The target was putative aminotransferase A from Eubacteriales.

Target sequence: MPYQYAALEALTGPQDFNHYMVEQYCIRRDTLVERINKIPGLSCKAPRGTFYSFVNIKGTHKTSDEFAHDLLDKKQVVVVPGTAFGPGGEGYIRISYATSLEQIQKGMDLIEEYVKEYCK

Starting binder sequence: SDEDDSYYGFLPMFDENGNPDFRRLLRALHRSARYMSRGEIRAIIRLLTRRFIRMEGMSRREARRLAEDIMLNQ

The two are predicted to dock like this:
């Protein structure tokens, strides 16, 4: 989204601290994308300039609402069904990676377990 | 900093044995709600309401009120 990209540009100066912060977001983003794309039935593209990813779950044969509700019930992980943001969001969930790398890894472990156990 | 806690989307909270802990998850959601959009809050209220009905045996009215207390108050 243009405003998020412009805000990132405004924060990145010649200072090493700004480069460190950008690198930390890229690591989190890339970790999420890599983990998602290794889970059968899920896929996502690497977003640029955003702090969340829309994850395609159509390969699980569950609706966005079913997936989000069932994931919470089975693994106690909260994701937002894509339909919360408009009708074009069906078949997707939204995952924020504005959190620690450790929490991303643990969340991805639980999502992977859920898909393996409950989605074919 | 202490702000690198989980906000949403990946809010697994764990007990000392490494298992998910639902009460800790609810507290994390409560603390994170001020950083969420209204659409996100509404979606999470619906998720929690259904879970309280299914897993805790609450009426729909009771479940909705509790979900709203978690996400909208404090």
């Amino acid at each position: 989204m243009p405003y998020q990209y412009a805000a990132l540009e405004a924060l990145t100066g010649p200072q090493d601290f700004n480069h460190y912060m950008v690198e930390q977001y890229c690591i989190r983003r890339d970790t999420l994308v890599e983990r998602i794309n290794k889970i059968p039935g899920l896929s996502c593209k690497a977003p640029r300039g955003t702090f969340y990813s829309f994850v395609n779950i159509k390969g699980t044969h569950k609706t966005s609402d079913e997936f989000a509700h069932d994931l919470l019930d089975k693994k106690q992980v909260v994701v937002v069904p894509g339909t919360a943001f408009g009708p074009g969001g069906e078949g997707y969930i939204r995952i924020s990676y504005a959190t620690s790398l450790e929490q991303i890894q643990k969340g991805m472990d639980l999502i992977e377990e859920y898909v393996k156990e409950y989605c074919k | 900093s202490d702000e690198d806690d989980s906000y949403y989307g990946f809010l697994p909270m764990f007990d000392e044995n490494g298992n998910p802990d639902f009460r800790r998850l609810l507290r994390a959601l409560h603390r994170s709600a001020r950083y969420m959009s209204r659409g996100e809050i509404r979606a999470i209220i619906r998720l929690l309401t259904r879970r309280f009905i299914r897993m805790e045996g609450m009426s729909r009215r009771e479940a909705r009120r509790l979900a709203e207390d978690i996400m909208l108050n404090q």

The effect of each sequence change was inferred from predictions, so structures and outcomes alike were computed rather than measured.

The first trial, P20->Q, ranked higher than the starting design. In this binder loop, proline had rested against target Q76. Glutamine instead hydrogen-bonded to the backbone of target K75 and packed against L110, while binder F22 lost its backbone hydrogen bond to Q76. The gain plausibly came from the side-chain amide, a donor that proline lacks, and the edit was kept.

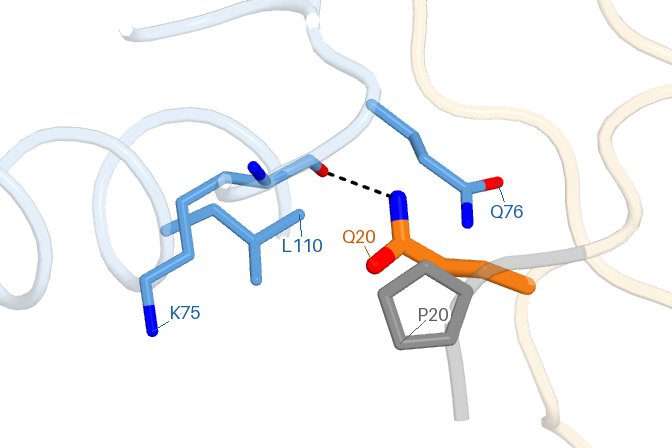
P20->Q beside target K75, Q76 and L110, with the old side chain gray, the new one orange and target residues blue. Dashes in these pictures mark polar contacts in a single prediction; a bond that most other predictions lack is treated as absent in the text.

F14->W/D21->I/R51->A ranked far lower than the running best. Binder loop residue F14 had lain against target Q103 and K106, D21 had no stable contact, and R51 in helix 3 had leaned on target L72. The variant could not be placed reliably, so the cost of a larger ring could not be separated from that of the other edits.

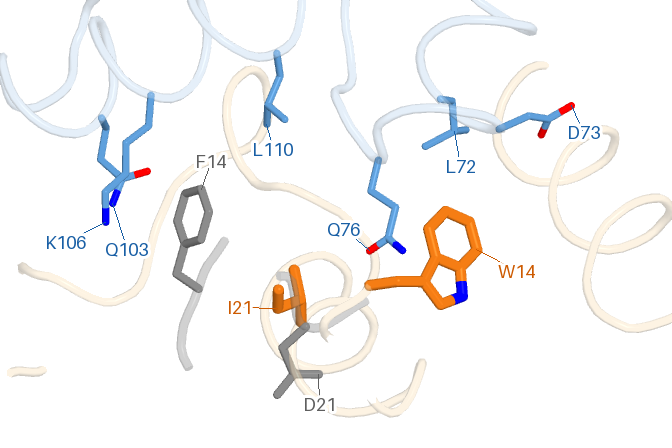
F14->W/D21->I superimposed on the earlier pose, near target L72, Q76, Q103 and K106.

L11->F/R46->E left the ranking essentially unchanged and was not adopted. In the binder loop, phenylalanine only grazed target V78, much as leucine had. The charge reversal in helix 3 removed a salt bridge to target D65, and binder Y35 gained a contact with target P2. The salt bridge seemed dispensable, unless something else compensated for it.

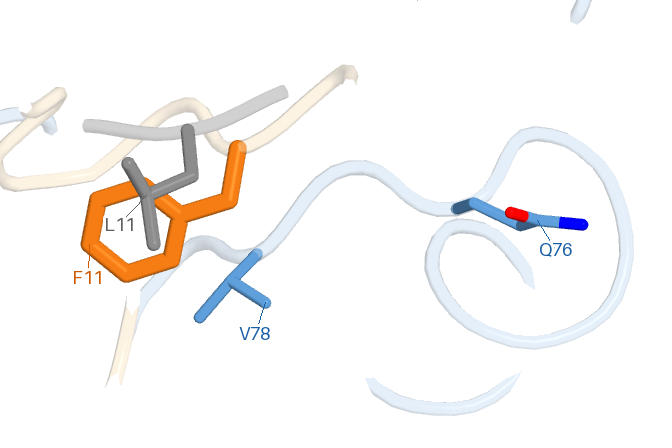
L11->F near target Q76 and V78.

E40->Y was expected to reduce affinity sharply. From binder helix 3, the glutamate had packed against target F85 and R94 and formed a salt bridge with the latter. Tyrosine yielded no dependable model of the complex, suggesting that a bulky neutral ring could not replace a carboxylate facing arginine.

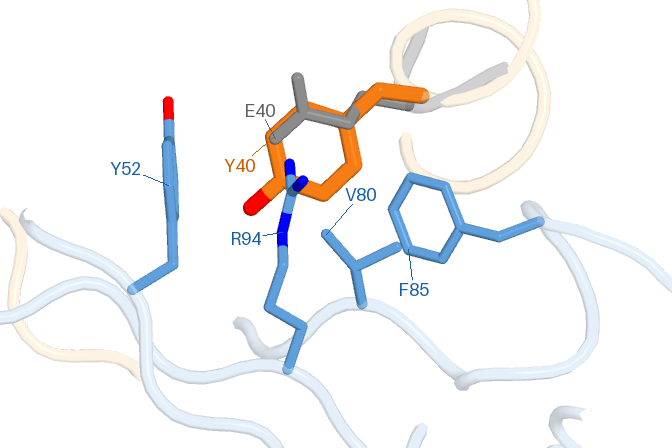
E40->Y superimposed on the earlier pose, beside target F85 and R94.

With L11->M/M13->R, the design ranked higher and became the running best. Leucine in the binder loop had only brushed target V77 and V78, whereas methionine packed against Y97 and T99. Binder F10 also reached target V80, although L25 left V78. Position 13 had no consistent contact before or after, making the flexible, nonpolar methionine the likelier contributor, but neither edit was tested alone.

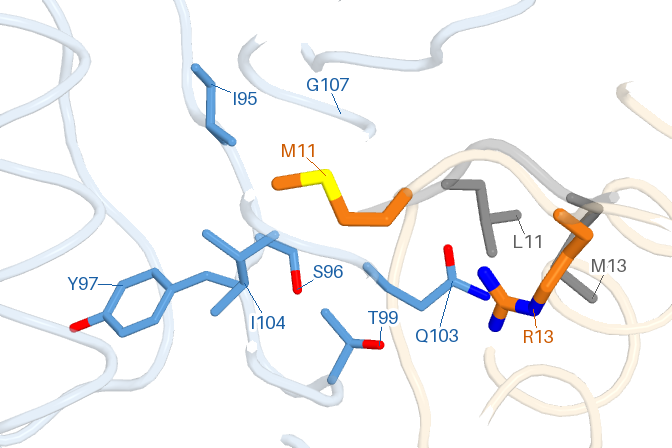
L11->M/M13->R with target I95, S96, Y97 and T99.

A large drop in rank followed M11->K/F22->Y/Y35->K. Binder M11 had contacted target Y97 and T99, and in binder helix 2, F22 had covered target L72 and Q76 while Y35 had no lasting contact. No reliable pose emerged. Adding a charge or hydroxyl to nonpolar packing groups may have been costly, but the cause remained unresolved.

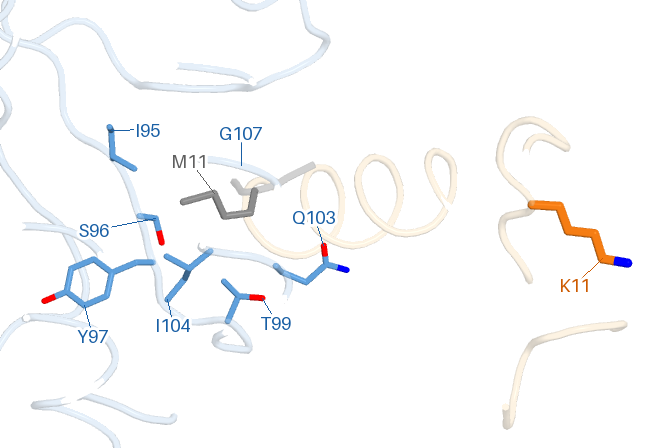
M11->K superimposed on the earlier pose, among target I95, Y97, T99 and I104.

The reversion Q20->P ranked lower. The binder loop gave up its hydrogen bond to target K75 and its packing on L110 from this position, returning to Q76. Binder F22 regained its backbone hydrogen bond, and F14 and L25 picked up contacts, but these evidently did not compensate. Both directions of the exchange thus favored glutamine, which stayed.

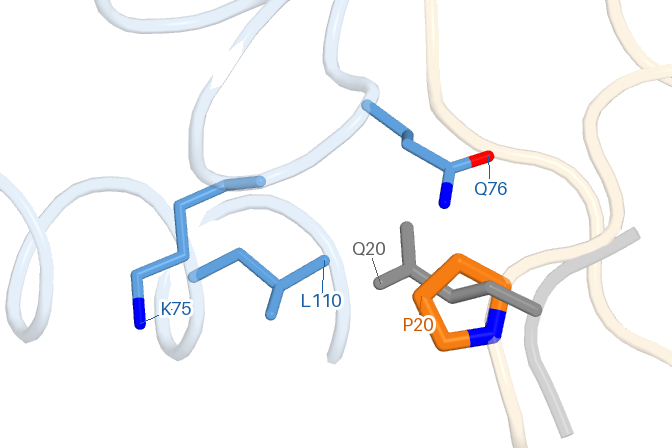
Q20->P beside target K75, Q76 and L110.

G9->D/P12->V/M55->Q was expected to enhance affinity and was carried forward. In the binder loop, D9 made no steady contact, and V12 retained only V77 of proline's target partners V77, G107 and L110. Q55 in helix 3 skimmed target D73, as methionine had. The notable gain lay next door, where binder M11 formed a backbone-to-backbone hydrogen bond with target V78. Removing proline's constraint may have let the loop settle, although no variant isolated that effect.

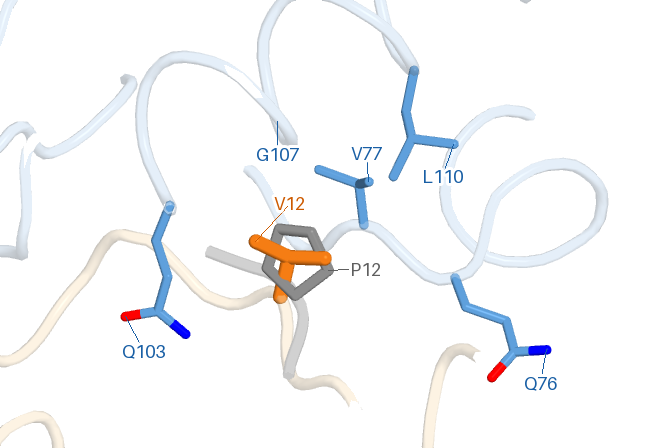
P12->V near target V77, G107 and L110.

On its own, R51->F ranked far below the running best. Arginine in binder helix 3 had packed on target L72 and, in the starting design, paired with D73. The phenylalanine variant had no trustworthy pose, leaving no new contacts to explain the loss.

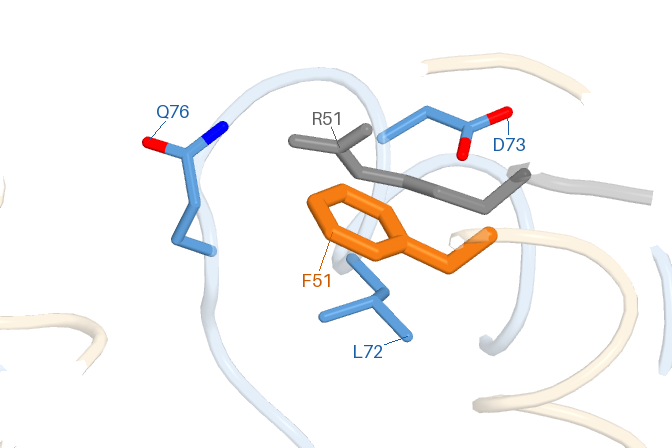
R51->F beside target L72, D73 and Q76.

F10->N/F14->L/R42->E also ranked much lower. Of binder loop residues F10 and F14 and helix 3 residue R42, only F14 had held a stable contact, with target K106, and none of the replacements made one. The binder shifted, losing the hydrogen bonds from M11 to target V78 and from Q20 to target K75. A polar residue at position 10 may have unsettled the loop, but the edits could not be separated.

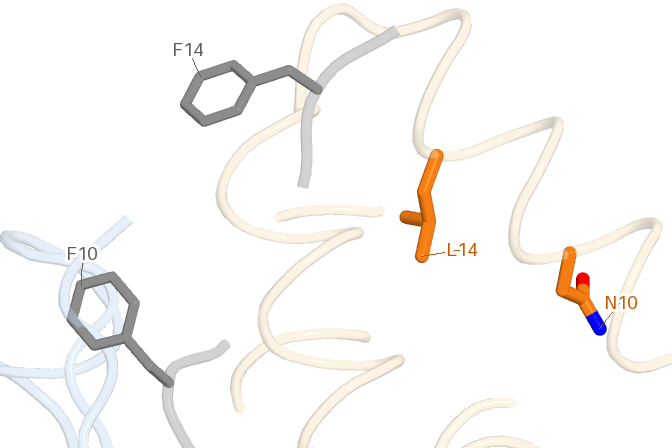
F10->N/F14->L, with the old binder superimposed on the new pose and no target residue near enough to draw.

F14->L/L25->T/R51->F ranked higher and became the running best. Binder L14 packed along target E102, Q103 and K106 and made a backbone hydrogen bond to Q103. T25 in helix 2 largely withdrew from target V78, while F51 spread across target L72, D73 and Q76, where arginine had reached only L72. Binder M11 gained the nonpolar target residues I95 and G107. Since F51 had fared badly alone and L14 in other company, their value apparently depended on the combination, perhaps because the smaller side chains let the binder seat differently.

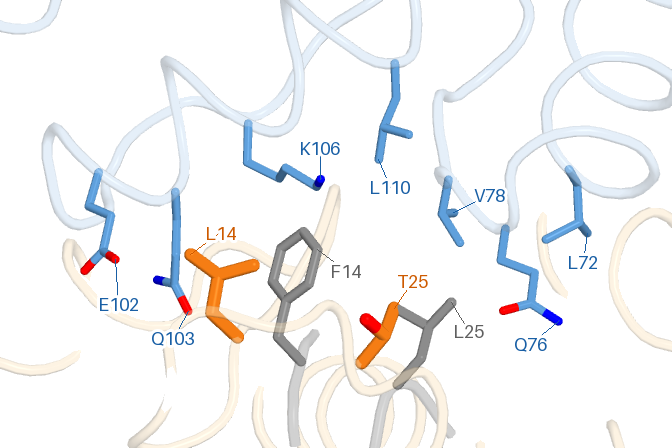
F14->L/L25->T with target V78, E102, Q103 and K106.

A steep reduction in affinity was predicted for S6->Y/D9->V/Q55->Y. Binder D9 had by then settled against target S96, A98 and T99, whereas valine made only a backbone hydrogen bond to S96. Y6 in helix 1 grazed target Q4, and Y55 packed on target D73. The pose moved and binder F10 lost target V78 and V80, which probably outweighed the added peripheral contacts.

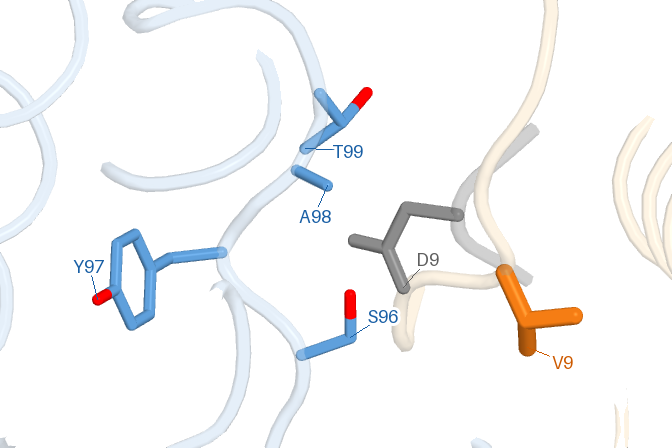
D9->V beside target S96, Y97, A98 and T99.

L48->K ranked far lower, too. This leucine in binder helix 3 had made only marginal contact with target L72, yet lysine left the complex without a credible pose. So small a contact did not explain the result; the leucine may have supported the binder's own packing.

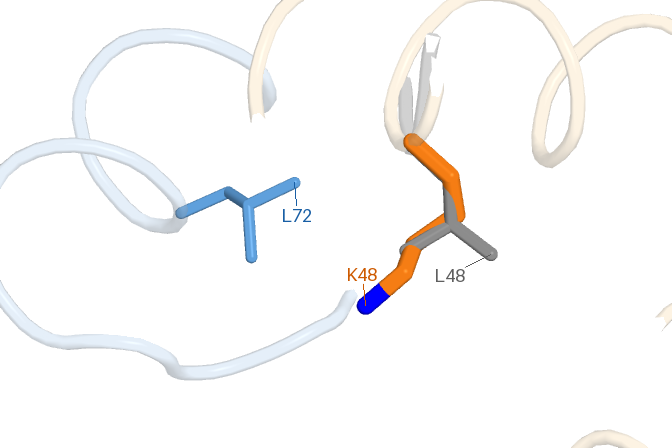
L48->K near target L72.

M11->F/L47->F/F51->V was expected to reduce affinity greatly. Binder M11 had nestled among target V77, I95, G107 and M108. In binder helix 3, L47 had lain on target A68 and H69, and F51 on L72, D73 and Q76. The variant could not be positioned with confidence. Rigid rings may have crowded two sites while valine underfilled the third, though phenylalanine had earlier been tolerated at position 11.

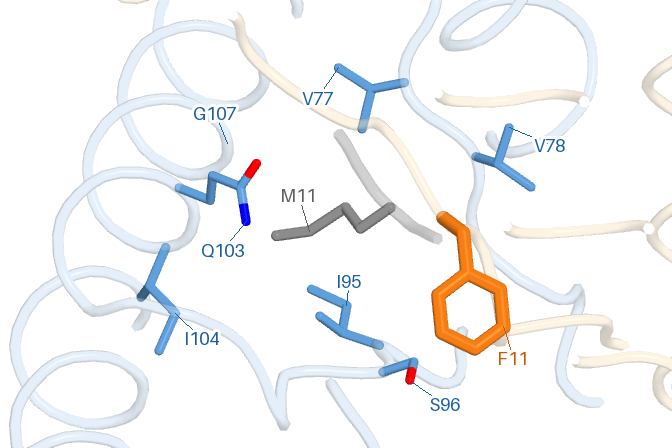
M11->F superimposed on the earlier pose, among target V77, V78, I95 and G107.

V12->I/R46->S/R50->L fell below the running best in rank. Binder I12 lost valine's packing on target Q103 and G107, S46 lost the salt bridge to target D65, and L50 stayed on target H69. In the shifted pose, binder D21 paired with target K106, but binder R24 brought a like charge close, and D9 and F10 lost contacts. Because removing R46 had been tolerated before, displacement of the loop seemed the likelier cause.

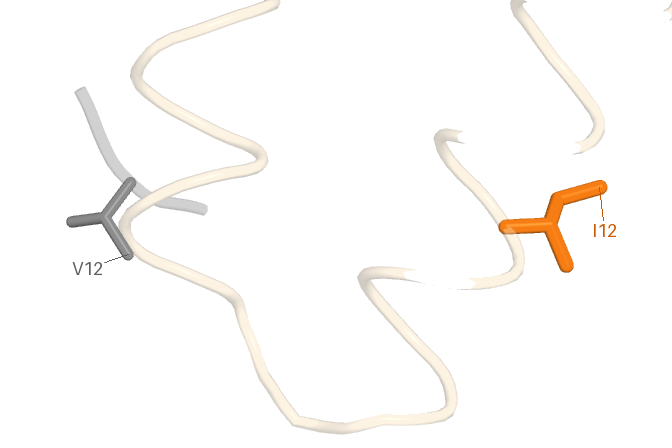
V12->I, with the old binder superimposed on the new pose and no target residue near enough to draw.

F22->A/G39->R/L47->F ranked far lower and gave no reliable pose. Alanine removed the binder ring that had covered target L72 and Q76. In binder helix 3, arginine replaced a glycine close to target A84, and phenylalanine enlarged the residue facing target A68 and H69. Lost packing or crowding could each have been responsible.

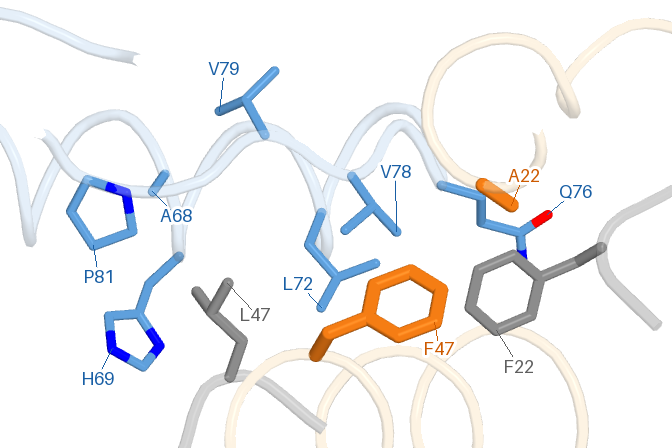
F22->A/L47->F superimposed on the earlier pose, with target A68, H69, L72 and Q76.

The best design overall carried G9->D/L11->M/P12->V/M13->R/F14->L/P20->Q/L25->T/R51->F/M55->Q. It ranked far higher than the start, with a confidently predicted interface.

Final binder sequence: SDEDDSYYDFMVRLDENGNQDFRRTLRALHRSARYMSRGEIRAIIRLLTRFFIRQEGMSRREARRLAEDIMLNQ

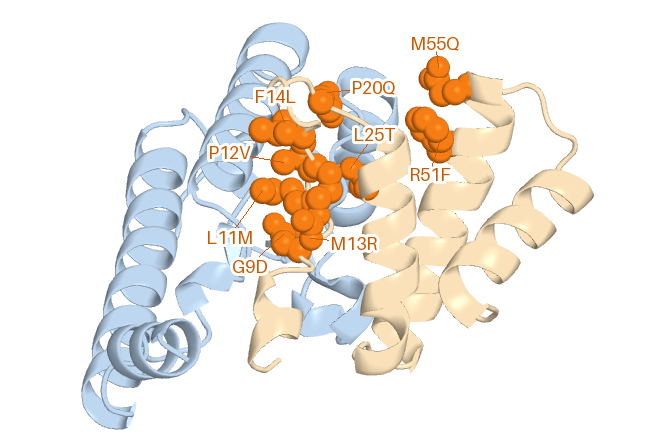
The final complex, with the target pale blue, the binder pale orange and side chains differing from the start as orange spheres.

The predictions favored a binder loop lying closely along the target: D9 against target S96, A98 and T99, an aromatic F10 on V78 and V80, and a flexible, nonpolar M11 among V77, I95, G107 and M108, with its backbone bonded to V78. Aliphatic binder residues V12 and L14 suited the target helix around Q103, although most of these loop preferences came from combined edits.

The clearest support was for an amide at binder position 20, bonding to the backbone of target K75 and Q76, an acid at 40 facing target R94, and leucine at 48. Binder F22, L47 and F51 covered the target surface from A68 to Q76, with F51 favored only alongside L14 and T25. Binder R46 and R54 paired with target D65 and D73, though the former appeared less important. The predictions argued against proline at 20, tyrosine at 40, lysine at 48, and combinations that added peripheral contacts while dislodging the loop.